# Fitting a nanobody to a YkgJ family protein

A valine on one of the target's helices sits among side chains from two loops of the starting nanobody. It belongs to a YkgJ family cysteine cluster protein from Flavobacteriaceae, possibly represented here by a single domain. All structures and binding outcomes below are computed, and none is measured in an assay.

Target: MNSNLTSILKNVKSVHNDLDKVIGSIDNMCRKGCAHCCYQPIEIVACEELPIAEYINNRIGSDLYKKVRKQIMDWSIHFNEHFAGFESLKTVDDVSHANRAYREKVNEDRLACPFLVNNLCSIYEVRPLSCRSHIELESATLCEKDGLKESTNNIKKIRNYHFEKLIKNPNSTLRYLPVAISRTFGFNKIFKPHPMIKLN

Starting nanobody: QVQLVESGGGLVQPGGSLRLSCAASRSISSLLATGWYRQAPGKERESVASHTNSGNINYADSVKGRFTISRDNAKNTVYLQMNSLKPEDTAVYYCTTVSSLFGSQSWGQGTQVTVSS

Modelled complex:
């Protein structure tokens, strides 16, 4: 890994560690039945790919690697079927409606994040900011009907603070996690072009 | 959740130019889309220009070739350069953004543009 990527990797890990300290948890385990955030299209800042790729590169060829790889392919098929036509979007209202509709479809179809294996996050120790904060599940999906706590506004502020630290790194765009990590699993161009998501 | 503040509107003669600015409270490099809408008195709000995260830019047919959307990520600001202004461009202009990470579309309060001889 070249020195520029090593510096970015250190920064991402530092931001993730600081976020965990602020929300009062360093070692949160995904619980059975607590995988609500995994049934949505997980979004990351592109630099958050680095610790995940490092983790996966040490596990190439494992049974877990093979299972997650298959789940990425399945995710891509669903994405290509249900996000198709978004390249024709012309207005911000169109983008807003399409994004909401797609997130609802993912939840309705119970399409899990490819890293969810036996109701556990297989990359828990390197999970992105959105998964560490838990707010993603509560703010945008049907899971908000879980009776959410008032503390979610404070968590949103903490998440936004740490997000701003991540976005200052080079390659600061938003990406869907399976799209961002697909090349680490040996895929090449399995996603259709999309106007709201930059290609790798 | 993202706060947006527009500026740069005013009174201008036909054929003139204005540059609108939209300052965002958060990084605009992470937004799915940014854009400008306008609403003339008694008319429905209409899209003027949009810029998506993938780099696609779209304009209303009525402003193509005259208006240019741009952004400065370092200043968290979106711009609309308006040239060759016509009386039909008179409206309140609104900045808007979409962020999937923050879940919703955000709107500014608007800035008035008046094109009058």
């Amino acid at each position: 890994m070249n020195s520029n990527l090593t510096s970015i990797l250190k920064n991402v890990k530092s931001v993730h560690n600081d976020l965990d300290k602020v929300i009062g948890s360093i070692d949160n385990m995904c619980r059975k039945g607590c995988a609500h955030c995994c049934y949505q299209p997980i979004e990351i800042v592109a630099c958050e790919e680095l610790p995940i790729a490092e983790y996966i590169n040490n596990r190439i060829g494992s049974d877990l690697y093979k299972k997650v790889r298959k789940q990425i392919m399945d995710w891509s098929i669903h994405f290509n079927e249900h996000f198709a036509g978004f390249e024709s979007l012309k207005t911000v209202d169109d983008v807003s409606h399409a994004n909401r509709a797609y997130r609802e479809k993912v939840n309705e179809d119970r399409l899990a994040c490819p890293f969810l294996v036996n109701n556990l996050c297989s990359i828990y120790e390197v999970r992105p900011l959105s998964c560490r904060s838990h707010i993603e599940l509560e703010s945008a999906t049907l899971c908000e009907k879980d009776g959410l706590k008032e503390s979610t506004n404070n968590i949103k502020k903490i998440r936004n603070y740490h997000f701003e630290k991540l976005i200052k790194n080079p390659n600061s765009t938003l990406r869907y996690l399976p799209v961002a990590i697909s090349r680490t699993f040996g895929f090449n161009k399995i996603f259709k072009p999309h106007p709201m998501i930059k290609l790798n | 959740q993202v706060q947006l503040v527009e500026s740069g509107g005013g009174l201008v003669q036909p054929g003139g130019s204005l540059r609108l600015s939209c300052a965002a409270s958060r990084s605009i490099s992470s937004l799915l889309a940014t854009g400008w809408y306008r609403q003339a008195p008694g008319k429905e709000r209409e899209s003027v220009a949009s810029h998506t995260n993938s780099g696609n830019i779209n304009y209303a047919d009525s402003v193509k070739g005259r208006f240019t959307i741009s952004r400065d990520n370092a200043k968290n600001t979106v711009y609309l350069q308006m040239n060759s202004l016509k009386p039909e461009d008179t409206a309140v202009y609104y900045c808007t953004t979409v962020s999937s990470l923050f879940g919703s579309q955000s709107w500014g309060q608007g800035t008035q543009v008046t094109v009058s001889s």

Numbering runs sequentially along each chain, without an antibody numbering scheme. Residues belong to the binder unless marked as the target's.

That valine, target V92, meets A33 of CDR1 and T96 and Q105 of CDR3, while framework Y37 hydrogen-bonds to neighboring target D93. CDR2 spans the target loops around K90 and P195, and CDR1 and CDR3 share a hydrophobic patch at target F163 and L174. Each variant is built on the template, the best design so far.

## The three binding loops

Together, S29G and G35P in CDR1 are predicted to strongly disfavor binding. S29 only grazes target I167 and S172, and G35 only grazes target V92, yet the variant cannot be placed with confidence. Proline may distort the backbone, though these light contacts cannot settle the cause.

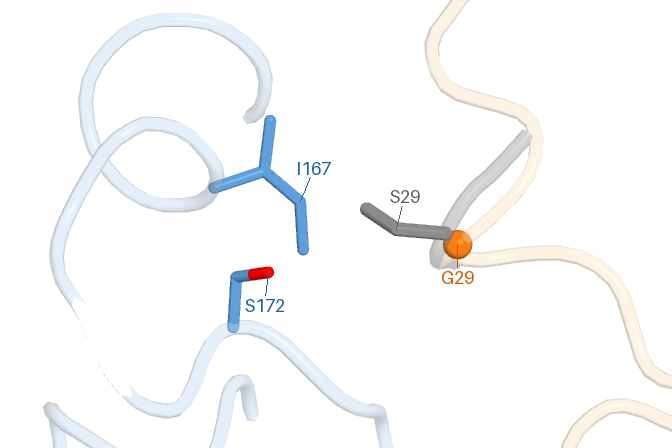
S29G laid onto the template's pose near target I167 and S172, with old side chains gray, new ones orange and target residues blue, as in all close-ups. Only one of the repeated predictions is pictured each time, with dashes for its possible hydrogen bonds; only those that persist from model to model count as bonds in the text.

The N53S/F102G variant's modelled hold is neither firmer nor looser than the template's. In CDR3, removing the ring gives up packing on target N160 and F163, but the glycine backbone hydrogen-bonds to target R103. In CDR2, S53 turns a glancing contact into a hydrogen bond with the backbone of target M196. Gains and losses may cancel, and the template stays.

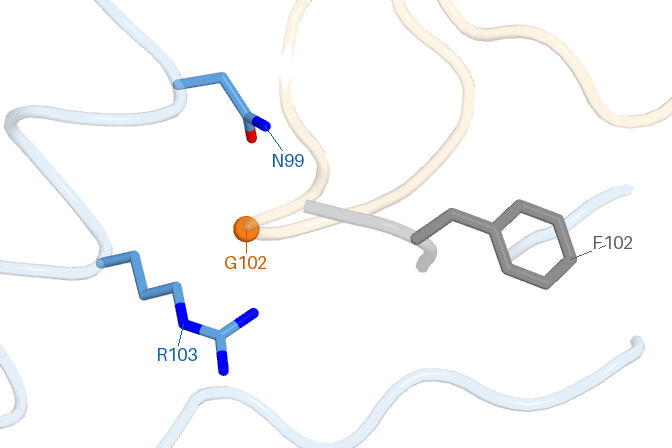
F102G near target N99 and R103, with the old binder laid onto the new pose.

The S50G/S100A variant ranks lower for predicted binding. Both mutations remove a hydroxyl: S50 in CDR2 bonds to the backbone of target K90, and S100 in CDR3 to target E43. G50 also stops packing on target T91. New packing of A100 on target M196 apparently does not compensate.

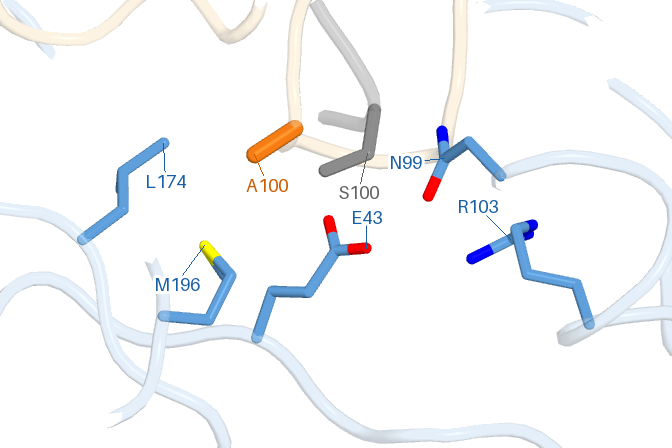
S100A with target E43, N99, R103, L174 and M196.

With S54G and V98L, the variant is expected to outperform the template as a binder. In CDR3, the longer leucine keeps target S96 and reaches V95 on the same helix, a natural hydrophobic partner. In CDR2, G54 replaces serine's packing and hydrogen bond at target P195 with a backbone-to-backbone bond. Either change could be responsible, and both enter the template.

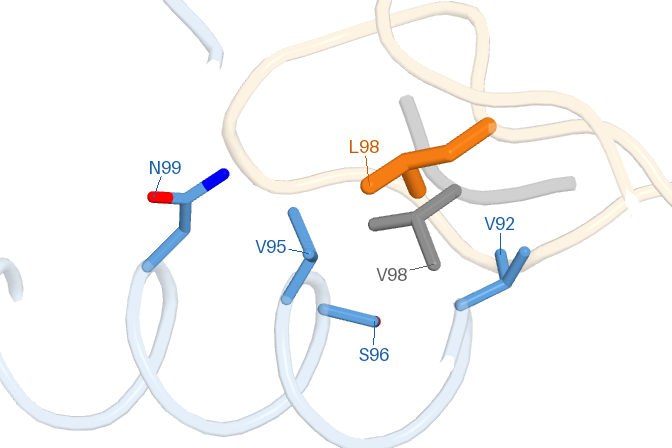
V98L with target V92, V95, S96 and N99.

## CDR1 and CDR2 across the target surface

The S50Y/T52G variant is predicted to associate far less readily than the template. S50 normally fits against target K90 and T91, while T52 bonds to the backbone of target P195 and packs on M196. No reliable pose emerges for the variant. Tyrosine may be too large for its space, and glycine removes a supporting side chain.

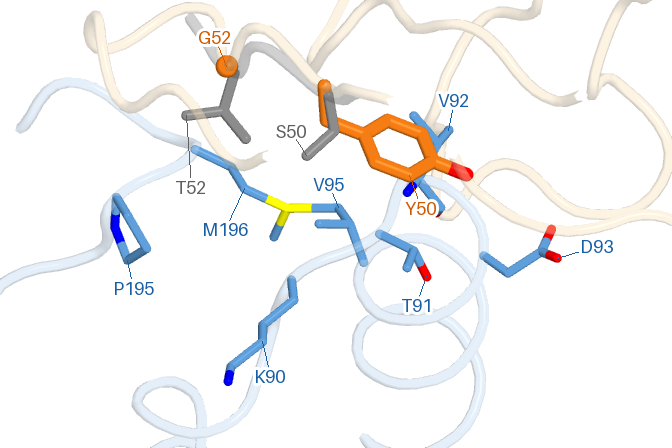
S50Y and T52G laid onto the template's pose near target K90, T91, V92, P195 and M196.

Combining S30M with G54D disfavors binding in the prediction. M30 keeps serine's contact with target I167 and adds F163, but R26 loses both, as though displaced. D54 packs on target P195 without glycine's backbone bond.

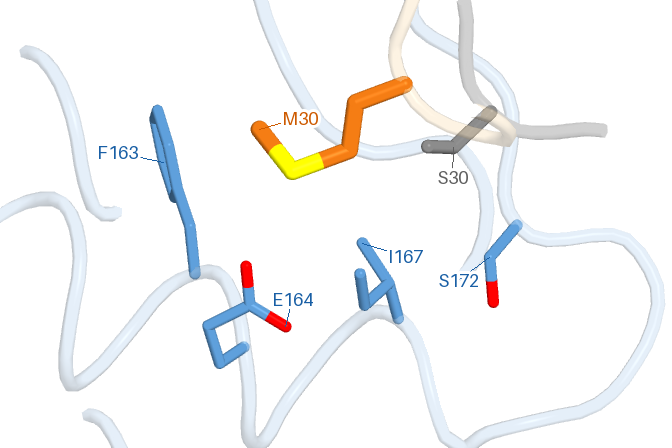
S30M with target F163, E164, I167 and S172.

For L98V with L101F, the computed hold matches the template's, so neither is kept. V98 still packs on target V95 and S96. F101 retains leucine's contacts with target E43 and Y176 and spreads onto L174, R175, M196 and I197. Neighboring F102 loses target N99 and Y176, which may offset this.

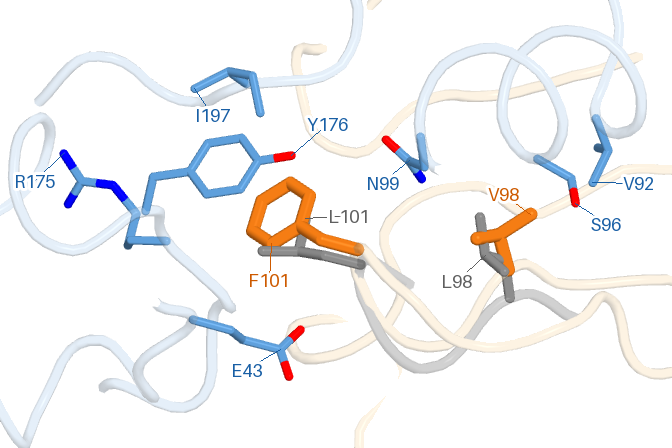
L101F and L98V with target E43, V92, S96, N99, R175, Y176 and I197.

The S50D/N53M variant ranks far below the template in predicted binding. It adopts a different pose: position 53 leaves the vicinity of target P195 to pack on E164 and I167. D50 bonds to the backbone of target V92 instead of K90. The original fit may not accommodate a carboxylate there.

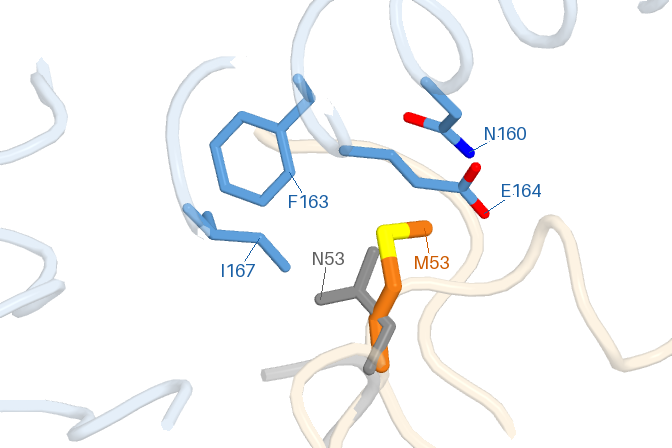
N53M near target N160, F163, E164 and I167, with the old binder laid onto the new pose.

With S30D and N58S, the template is expected to remain much the better binder. D30 leaves target I167 for L174, and R26 and L32 lose their respective contacts with those residues. Charge probably suits this hydrophobic patch poorly. In CDR2, S58 still packs on target K90 and gains a bond to its backbone, while S50 loses its own.

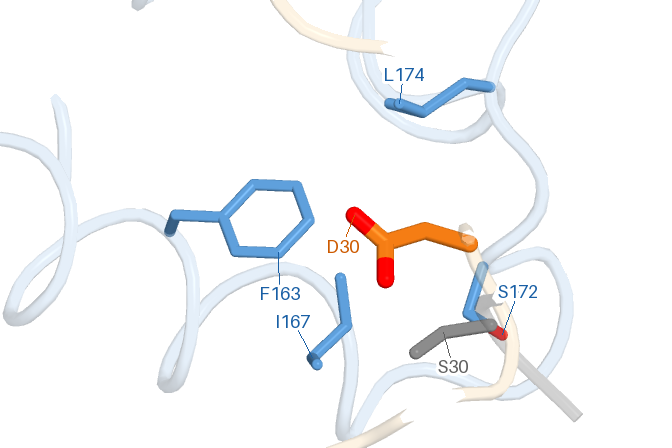
S30D with target F163, I167, S172 and L174.

The S30W/N53F variant associates less readily in the model. W30 covers target F163 and I167, and R26 again loses both. F53 packs on target V95, P195 and M196, where asparagine made only light contact with the loop. Added hydrophobic contact seems insufficient when it displaces existing packing.

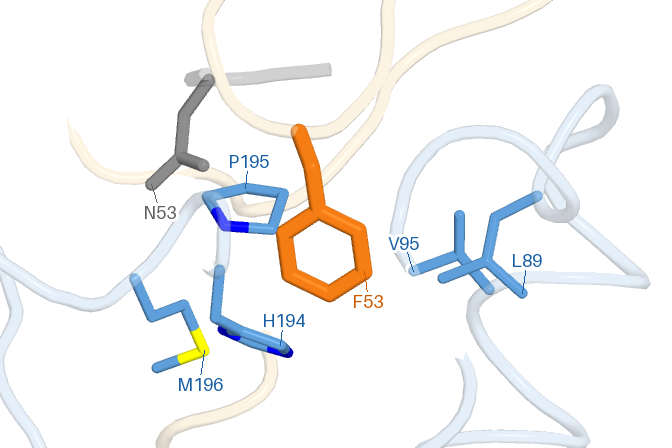
N53F near target L89, V95, H194, P195 and M196, with the old binder laid onto the new pose.

G54L together with G103Q has an unfavorable predicted effect on binding. L54 packs on target I197 and K198 but gives up the backbone bond to P195. In CDR3, Q103 loses glycine's backbone bond to target R100 and finds no lasting partner. Either lost bond could matter.

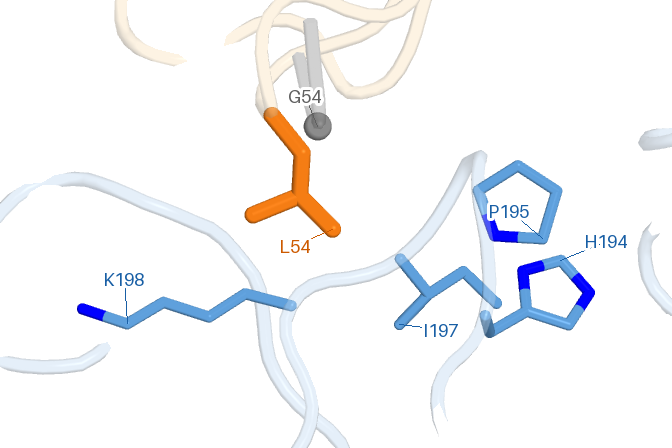
G54L with target H194, P195, I197 and K198.

The modelled hold of T34I/S50K is far looser than the template's, and its pose is uncertain. T34 in CDR1 hardly reaches target V92, whereas S50 lies directly against target K90 and T91. A long, positive lysine may fit badly there, although a structural effect of isoleucine remains possible.

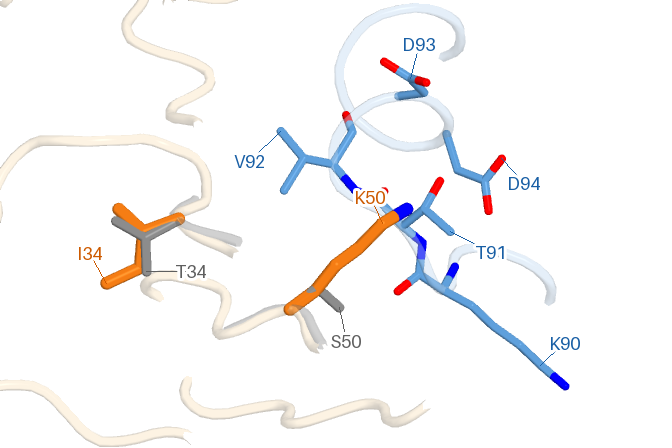
S50K and T34I laid onto the template's pose near target K90, T91, V92, D93 and D94.

R26L with S30N ranks lower for computed binding. Leucine packs on target F163 and E164 but cannot form arginine's salt bridge to E164, and it misses target I167. N30 also leaves I167, moving to target T173 and the backbone of L174. CDR1 thus gives up both charge pairing and hydrophobic cover, a plausible cost.

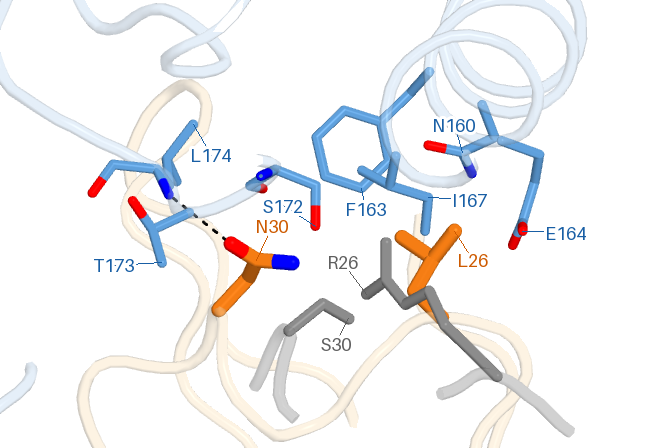
R26L and S30N with target N160, F163, E164, I167, S172, T173 and L174.

With T52M and G54M, the variant is expected only to match the template, which stays. M52 trades threonine's hydrogen bond and target M196 contact for packing on target T91, V95 and P195. M54 packs along target P195 to K198 and, unlike D54 and L54, preserves the backbone bond. That bond may matter more than glycine itself.

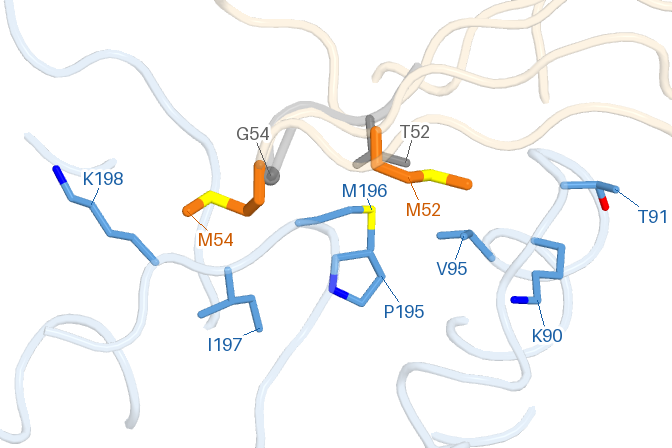
T52M and G54M with target K90, T91, V95, P195, M196, I197 and K198.

## Around the valine helix and the neighboring strands

The L98T/Q105E variant is predicted to associate less readily than the template. T98 retains leucine's partners, adds target V92 and hydrogen-bonds to target S96. E105 also bonds to target S96, abandoning glutamine's contacts with V92 and D93. Repulsion between glutamate and that aspartate is a reasonable explanation.

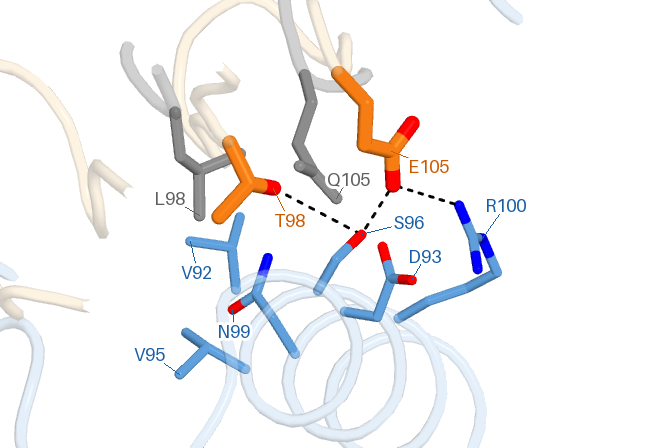
L98T and Q105E with target V92, D93, V95, S96, N99 and R100.

L98V paired with Q105P is neutral for predicted binding and is not retained. V98 loses target V95, which A33 picks up. P105 lacks the hydrogen bond to target D93 but packs on V92 and S96. That bond therefore looks dispensable when the replacement is uncharged and keeps packing on the valine.

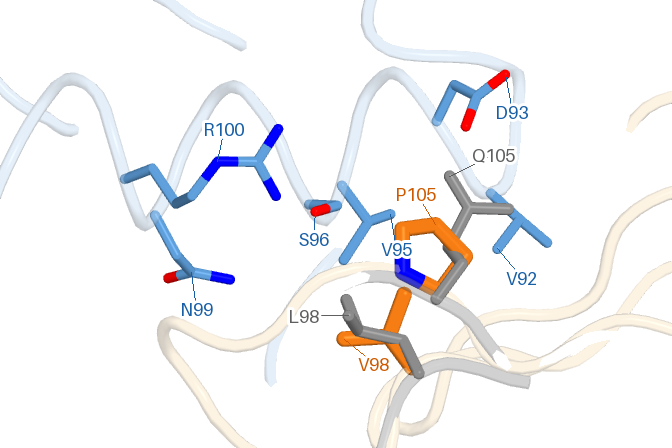
Q105P and L98V with target V92, D93, V95, S96, N99 and R100.

G35A with S104G loosens the computed hold. The new methyl group packs on target V92, but A33 and T96 lose that residue and S50 loses target T91, suggesting that alanine props the surfaces apart. G104 in CDR3 also forfeits serine's hydrogen bond to target R100, so the cause is not isolated.

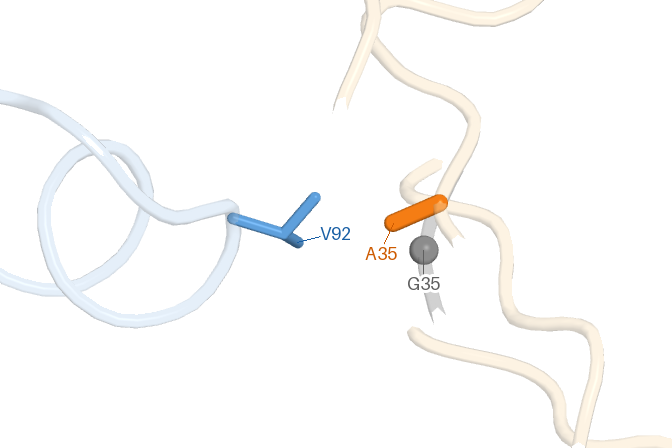
G35A beside target V92.

The T52F/L101F variant ranks higher for predicted binding. F52 exchanges threonine's hydrogen bond for broad packing on target K90, T91, V95 and P195. F101 keeps the backbone bond to target E43 and adds target N99, L174 and R175 to leucine's packing partners, E43 and Y176. Flat rings appear to suit both surfaces. L101F gave no net gain alongside L98V, but neither mutation is tested alone. Both are carried forward.

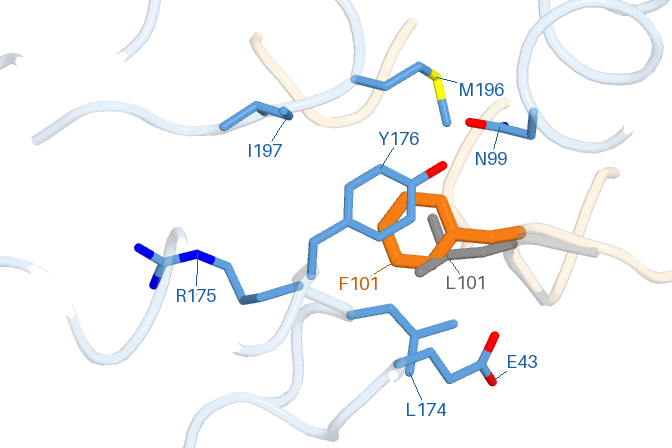
L101F with target E43, N99, L174, R175, Y176, M196 and I197.

## What the target asks of a binder

The best design overall carries T52F, S54G, V98L and L101F. Its predicted binding is far better than the starting nanobody's, and its interface is modelled with confidence.

Final nanobody: QVQLVESGGGLVQPGGSLRLSCAASRSISSLLATGWYRQAPGKERESVASHFNGGNINYADSVKGRFTISRDNAKNTVYLQMNSLKPEDTAVYYCTTLSSFFGSQSWGQGTQVTVSS

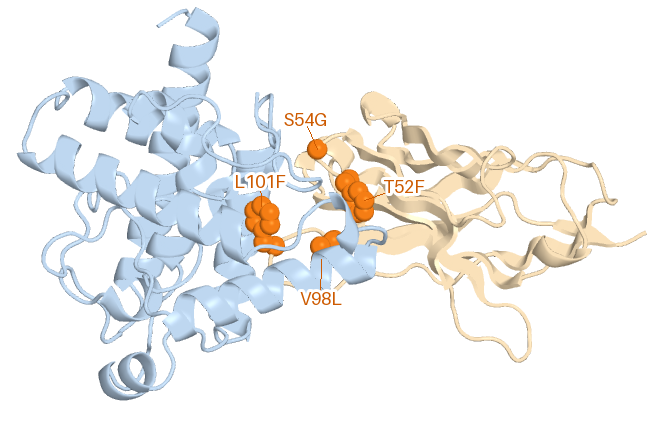
The final complex, with the target pale blue, the binder pale orange and side chains that differ from the start as orange spheres.

Because mutations come in pairs, individual preferences remain inferences. The predictions favor close packing around target V92 and D93 by A33, Y37, T96 and an uncharged residue at 105, with G35 leaving room and a hydrophobic residue at 98 along the helix. They favor aromatic rings at 52, between target T91 and P195, and at 101, against the target strands carrying E43 and Y176. Backbone hydrogen bonds from positions 54, 101 and 103 to target P195, E43 and R100, respectively, appear worth preserving.

Small serines are favored at 50 and 30, where every variant carrying a replacement falls behind. S30 leaves room for R26 to cover target F163 and I167 and pair with E164. The predictions argue against bulk or charge at either serine, negative charge beside target D93, and new contacts that push established ones aside.